# Residue replacements in a minibinder against a CsbD-like protein

The target was a CsbD-like domain-containing protein from Nitrosomonadales.

Target sequence: MNWDHIENNWDDFKGKIKQNWTEISDQQLEMVAGKRDRFARVIQRTYHIGPSEAELQLSDWQNSQINIDGHFYARSPLLHKHF

Starting binder sequence: SNEVLDSAIKILEGFKERLKDEPEMRGFVAQLMDFLRLVKKGQATKFQLERRKRWLEELKEKYGGNPLFIEMKQVVEAIFKYLDAQQ

The two are predicted to dock like this:
């Protein structure tokens, strides 16, 4: 999913983001306001990780939004729905 | 099973509190807990699992002599072994 869509629908994506990064507060998500660079920095600061790892996590999440819509999320048997 | 994952999350929550003054290790534990919640929902990916394993190896390089890290690592490795067996 491209980031312009996420930014323009930020209120819809905040709930999904909280499921992935539960330590990020609602106030922090409001301050991000759909800006990708701000979100990457919030991930870094909240979880004390470097920019490269935060970018990998963010890219993986962004791609899973596209994959969820098209049913192309990684279907490892380990991570199948029966979890 | 969800029971195993719930038990793991509870144990990790205890570590997260004990690591309050160790932000890198606390951040790892917090994200592993988030990952296990995604596993419960069927929304976790193999890529995410491999990133967590890589991150544990990086922490070992920095904190391998830390007693709390050694204790945490044993629990985390058991969790990874459990998840690998679910394949």
């Amino acid at each position: 999913m491209n980031w312009d869509h996420i930014e323009n629908n930020w209120d819809d994506f905040k709930g999904k983001i909280k499921q992935n990064w539960t330590e990020i507060s609602d106030q922090q998500l409001e301050m991000v306001a759909g800006k990708r660079d701000r979100f990457a920095r919030v991930i870094q600061r909240t979880y004390h990780i470097g920019p490269s790892e935060a970018e990998l996590q963010l890219s993986d999440w962004q791609n899973s939004q596209i994959n969820i819509d098209g049913h192309f999320y990684a279907r490892s048997p380990l991570l199948h729905k029966h979890f | 099973s969800n029971e195993v994952l719930d038990s793991a999350i509870k144990i990790l929550e205890g570590f997260k509190e004990r690591l309050k003054d160790e932000p890198e290790m606390r951040g790892f534990v917090a994200q592993l807990m988030d990952f296990l919640r995604l596993v419960k929902k069927g929304q976790a990916t193999k890529f995410q699992l491999e990133r967590r394993k890589r991150w544990l190896e990086e922490l070992k390089e920095k904190y391998g002599g830390n007693p709390l890290f050694i204790e945490m690592k044993q629990v985390v490795e058991a969790i990874f072994k459990y998840l690998d067996a679910q394949q």

Every structure and every statement about binding here came from computation rather than from experiment.

1. Predicted binding strength for the N2R+D34Y variant was far lower than for the running best, the starting design. No reliable pose emerged. Binder N2 had no steady partner, but D34 had rested against target N20, W21 and T22 and hydrogen-bonded to T22 and Y47. A bulky tyrosine probably could not reproduce the small carboxylate's bonds.

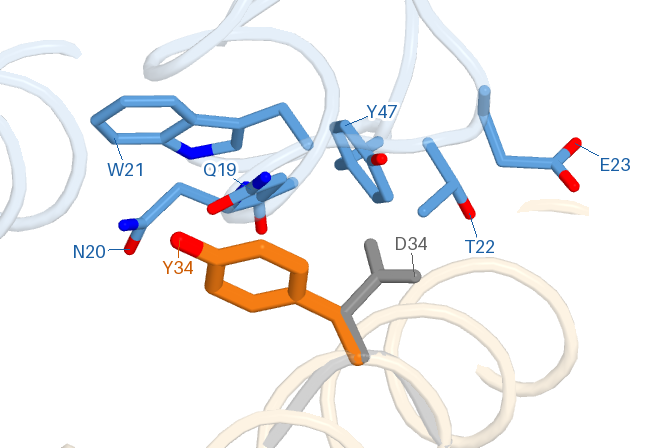
D34Y, laid onto the earlier pose, near target N20, W21, T22 and Y47, with the old side chain gray, the new one orange and target residues blue. These views use one predicted model apiece and draw its polar contacts as dashes; the text follows the consensus of the predictions, so the two can differ.

2. When K41Q+F47M was applied, predicted binding fell sharply and the complex could not be placed with confidence. Binder K41 had only grazed target Q19, whereas F47, on helix 3, had lain against target D60. Exchanging that rigid ring for a flexible chain seemed the likelier cause.

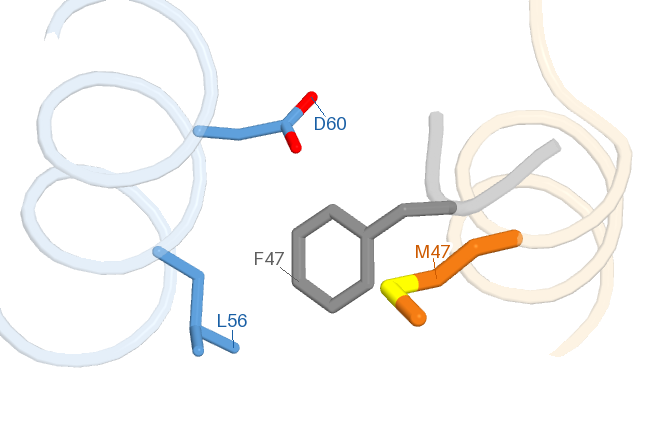
F47M with target L56 and D60.

3. K41E+A44G left an about equally good predicted binder and was not kept. Binder position 41 lost its faint contact with target Q19, while the new loop glycine brushed the target's tail at K81, H82 and F83. Both positions appeared peripheral.

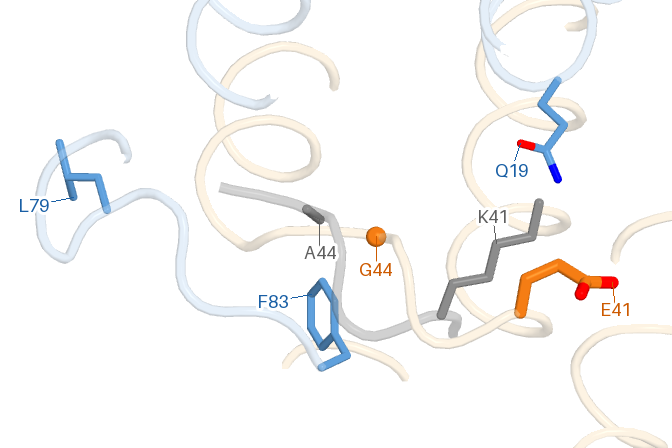
A44G and K41E with target Q19, L79 and F83.

4. Modelled binding for A44E+Q48L was far weaker than for the running best, with no dependable pose. Binder A44 had lacked a steady contact, and Q48 had lightly touched target N20 and D60. Leucine cannot hydrogen-bond to these polar neighbours, although the added charge in the loop may also have mattered.

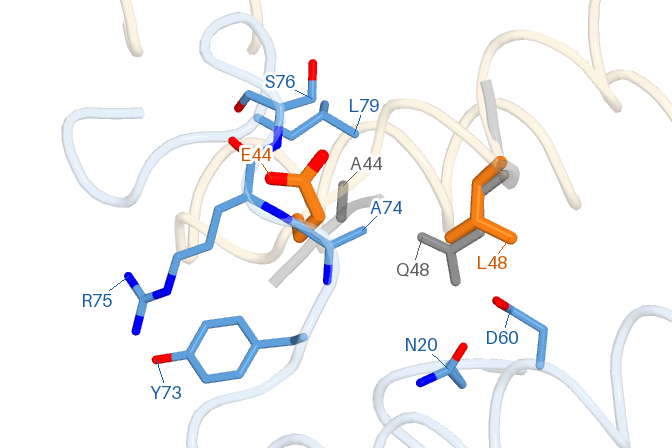
A44E and Q48L, laid onto the earlier pose, near target N20, D60 and residues including R75 and L79.

5. With L38Y+V39Y+A44G+L83I, predicted binding dropped steeply, and the pose was again unresolved. On binder helix 2, L38 had skimmed target Q19 and N20, and V39 had leaned on target F83; A44 and L83 had no steady contacts. The adjacent tyrosines may have crowded the interface.

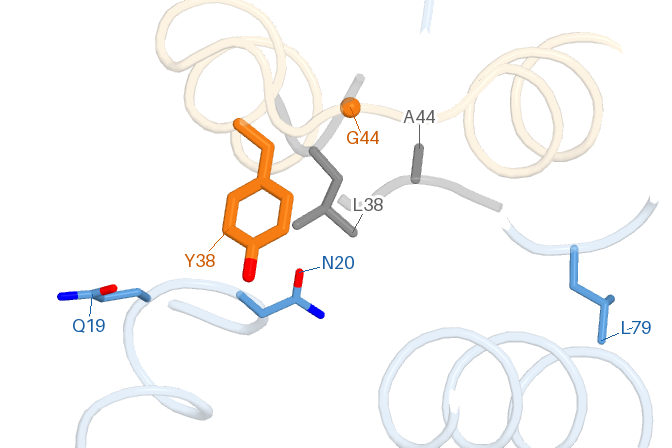
L38Y and A44G with target Q19, N20 and L79.

6. Q31L+Q43K+T45S+Q48K gave a stronger predicted binder, which became the running best. Binder L31 gave up glutamine's hydrogen bond to target Q57 but lay against target Y47 and I49, a hydrophobic patch suited to leucine. Binder K43 and K48 turned faint contacts into hydrogen bonds with target Q19 and N20, respectively, while S45 grazed the tail. Binder R51 also gained a salt bridge to target D60. The improvement could not be assigned to any one replacement.

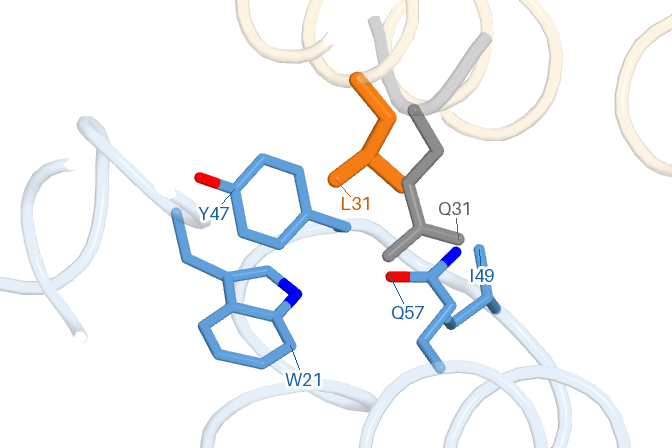
Q31L with target W21, Y47, I49 and Q57.

7. Expected binding strength for R26K+L38W was far below that of the running best, and no credible pose was found. Binder R26 had formed a salt bridge with target E23, and L38 had fitted against target Q19 and N20. Lysine kept the charge but offered less reach, while tryptophan, like the earlier tyrosine, may have been too large for position 38.

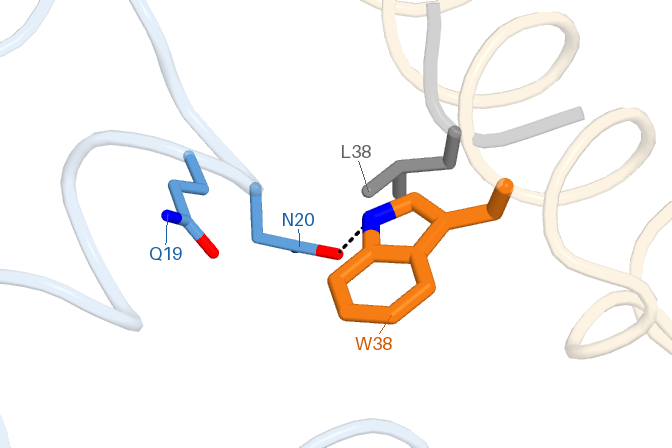
L38W with target Q19 and N20.

8. When D34P+S45A was introduced, predicted binding fell far and the binder adopted a different pose. Binder P34 still met target N20, but the hydrogen bonds to target T22 and Y47 were gone, and A45 merely brushed target H71 and F72. Proline lacks a polar side chain and tends to disrupt helices, so position 34 was again the probable cause.

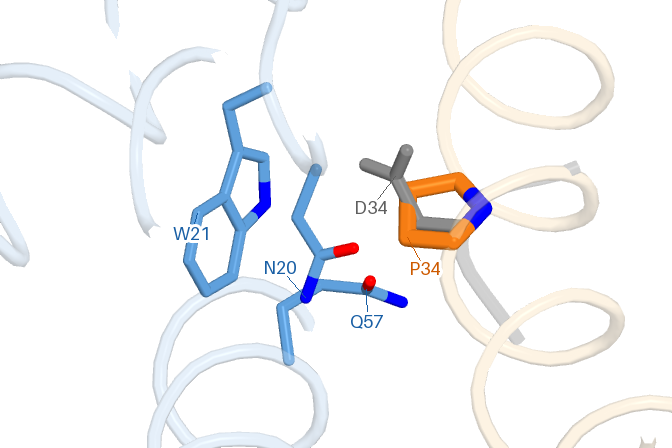
D34P, with the old binder laid onto the new pose, near target N20, W21 and Q57.

9. E24V+A44Y+F47L+E50L left a weaker predicted binder. Binder F47 had contacted target D60, L78 and L79, with a backbone hydrogen bond to L78, and L47 retained none of this. Binder Y44 lost a backbone bond to target F83, L50 lost a light contact with target L78, and V24 still just reached target H48. A looser hold on the target's tail plausibly contributed.

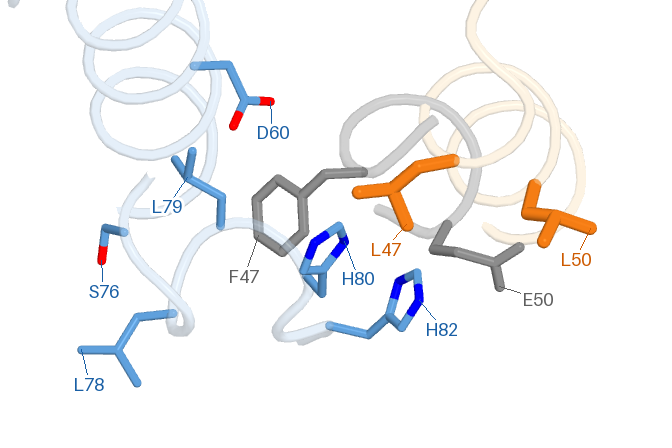
F47L and E50L with target D60, L78, L79 and H82.

10. Computed binding for F35I+F47L was far weaker than for the running best. Binder F35 had rested on target F83, but neither I35 nor L47 found a steady partner, and binder A44 and K46 lost backbone bonds to the tail. The smaller aliphatic side chains apparently could not supply the surface of the rings.

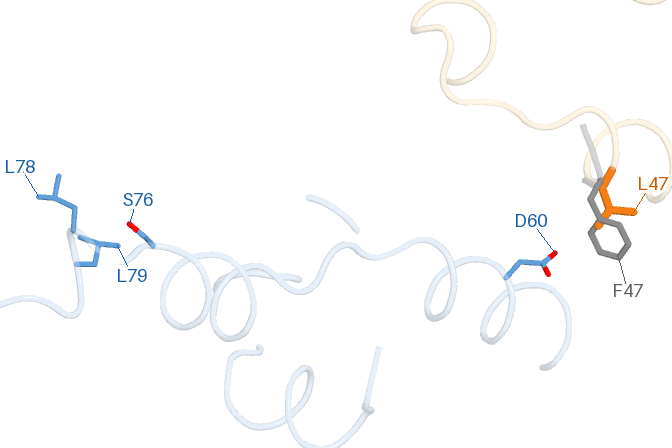
F47L with target D60, S76, L78 and L79.

11. Applying F47M+L49M lowered predicted binding. Binder M49 preserved leucine's contact with target F83, whereas M47 exchanged the contacts with target D60, L78 and L79 for a glancing one with H80. This again suggested that position 47 needed more than hydrophobicity.

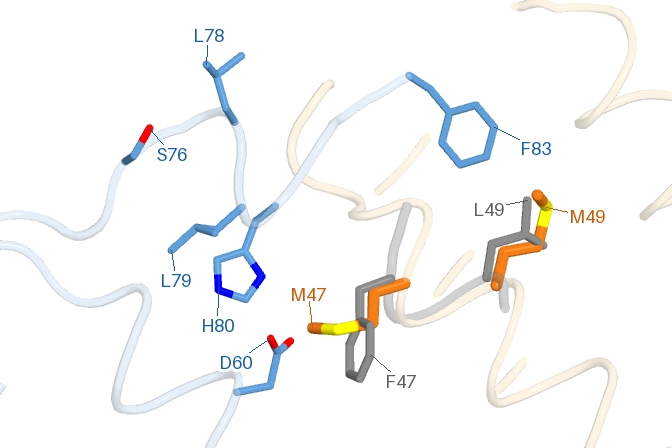
F47M and L49M with target D60, L78, L79, H80 and F83.

12. K41E+W55R produced a far stronger predicted binder, the new running best. Binder R55, on helix 3, kept tryptophan's contact with target I49 and added a hydrogen bond to the backbone of target H48. Arginine suits such a site because its aliphatic stem can pack while its tip donates hydrogen bonds. Binder K48 also gained a salt bridge to target D60, although L38 and L31 lost some packing. Since E41 only skimmed target Q19 and had appeared in the neutral candidate 3, W55R was the likelier contributor, though it was not tested alone.

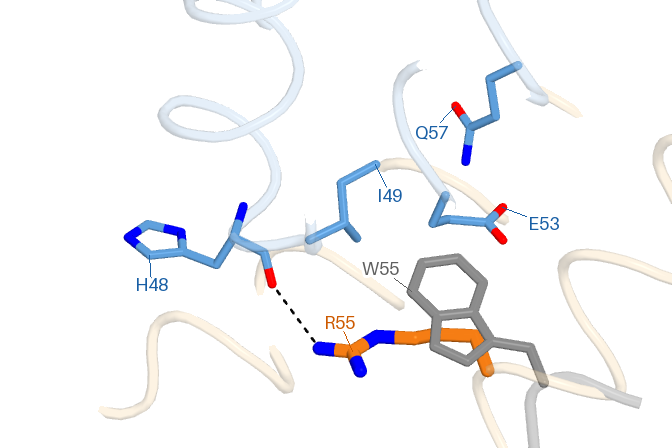
W55R with target H48, I49, E53 and Q57.

13. Predicted binding strength for K46E+Q87L was about level with the running best, which was retained. Binder K46 had sat near the like charge of target K81, while E46 only brushed target L78. The terminal binder L87 gained a contact with target F83. These seemingly favorable changes at the tail brought no net benefit.

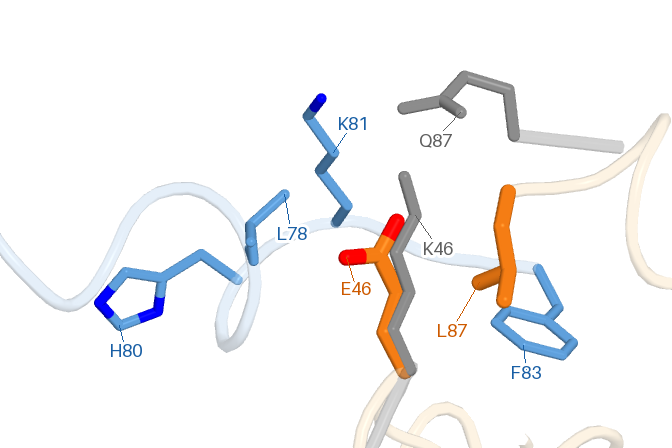
K46E and Q87L with target L78, H80, K81 and F83.

14. When F47L+K48A was applied, modelled binding declined sharply and the pose shifted. Binder F47 had lain across target L56 and D60, but L47 met target S76 instead, and alanine removed the salt bridge from binder K48 to target D60. New contacts with the tail apparently did not compensate for releasing this target helix.

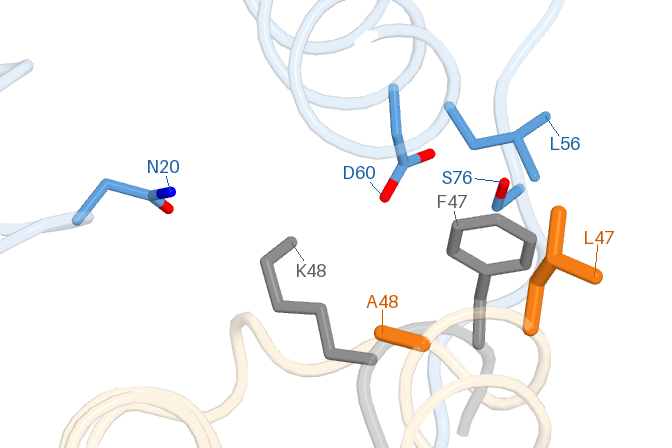
F47L and K48A with target N20, L56, D60 and S76.

15. A30I+Q86L left a far weaker predicted binder. Binder I30 touched target E23 and Y47 just as alanine had, and L86 added only a faint contact with target F83. The contacts did not explain the loss, although a branched side chain may have been too bulky at position 30.

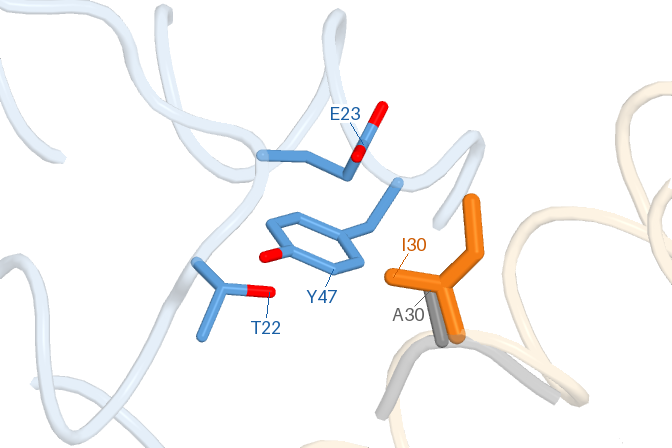
A30I with target T22, E23 and Y47.

16. Expected binding for K16Y+K46E was lower than for the running best. On helix 1, binder Y16 packed against and hydrogen-bonded to target E23, but the salt bridges to E23 from both K16 and binder R26 disappeared. Binder E46 only grazed the tail and had been tolerated in candidate 13, so the lost charge pairing was the more probable cause.

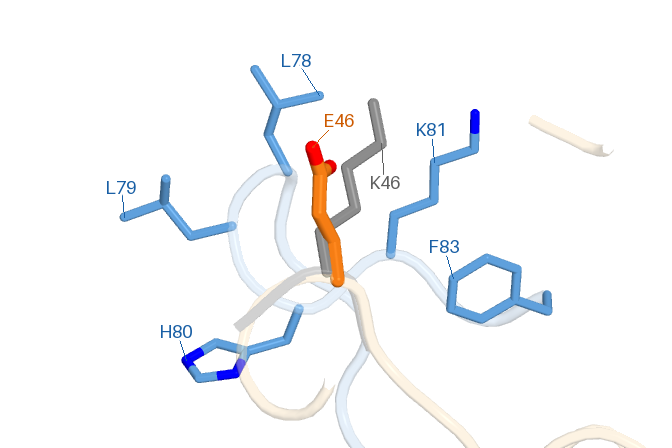
K46E with target L78, L79, H80, K81 and F83.

17. With R37T+V39M+G42L+R55W, predicted binding fell steeply and no trustworthy pose remained. Binder R37 had lightly touched target T22, and V39 and G42 had lain beside the tail. Restoring tryptophan at binder position 55 removed the arginine that bonded to the backbone of target H48, but the other replacements could also have been responsible.

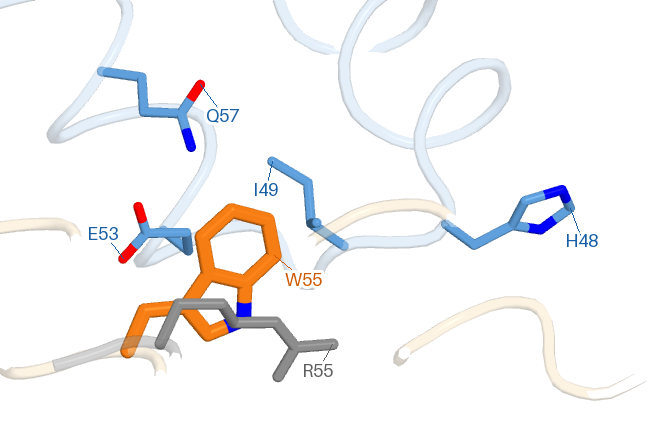
R55W with target H48, I49, E53 and Q57.

18. P23S+E24L yielded a far weaker predicted binder. Binder S23 kept proline's contact with target H48, and L24 met it more fully than glutamate had, yet the salt bridge between binder R26 and target E23 was lost. Proline may have helped to position the start of helix 2, and with it R26.

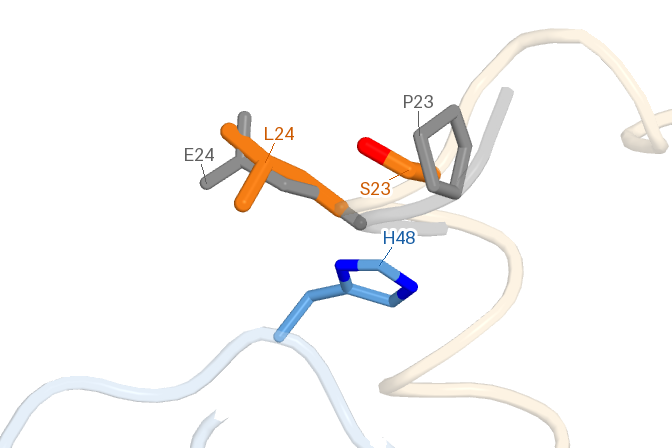
P23S and E24L with target H48.

19. Predicted binding strength for V39A+M72A was higher than for the running best, and both replacements were kept. Binder A39 gave up valine's contact with target F83, position 72 on helix 4 had no steady contact before or after, and binder L38 regained its packing against target N20. The contacts explained little of the gain, which may have reflected a small adjustment within the binder.

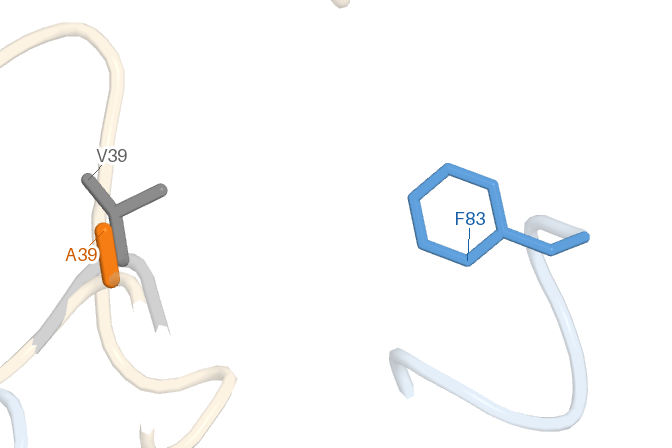
V39A with target F83.

Candidate 19 was the best design overall, carrying Q31L+V39A+K41E+Q43K+T45S+Q48K+W55R+M72A. It had a confidently modelled interface and was predicted to bind far better than the starting design.

Final binder sequence: SNEVLDSAIKILEGFKERLKDEPEMRGFVALLMDFLRLAKEGKASKFKLERRKRRLEELKEKYGGNPLFIEAKQVVEAIFKYLDAQQ

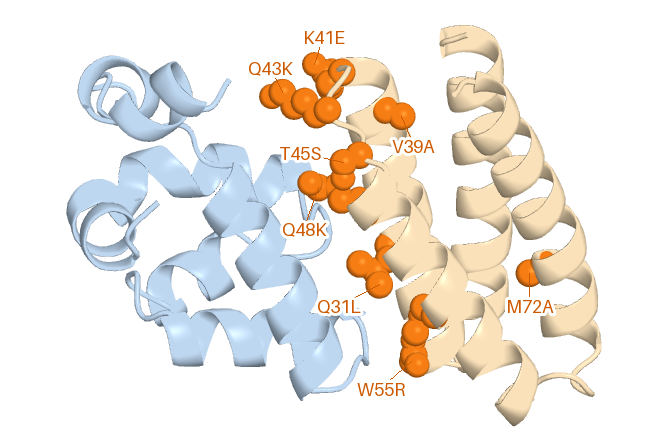
The whole final complex, with the target pale blue, the binder pale orange and the side chains that differ from the start as orange spheres.

Because replacements were always made in groups, the preferences of individual positions remained inferences. Around the target's Q19 to E23 segment, the predictions favored aspartate at binder position 34, hydrogen-bonding to target T22 and Y47, and positive charges at binder 16 and 26, paired with target E23. Binder R37 and K43 supplied further hydrogen bonds to target T22 and Q19. Compact nonpolar side chains completed this face, with binder A30 and L31 against target Y47 and binder L38 against target Q19 and N20.

Along the target's H48 to D60 stretch, the predictions favored proline at binder 23 beside target H48, and phenylalanine at binder 47 with lysine at 48, both facing target D60. The best design also had arginine at binder 51, paired with target E53, and at binder 55, reaching target I49 and the backbone of H48.

The predictions argued against added bulk at binder 30 and 38, tyrosine or proline at 34, leucine or methionine at 47, nonpolar residues at 48, and loss of the salt bridges to target E23. Contacts with the target's tail varied between models and were absent from the final interface, so the predictions favored a binder that relied on the two central patches.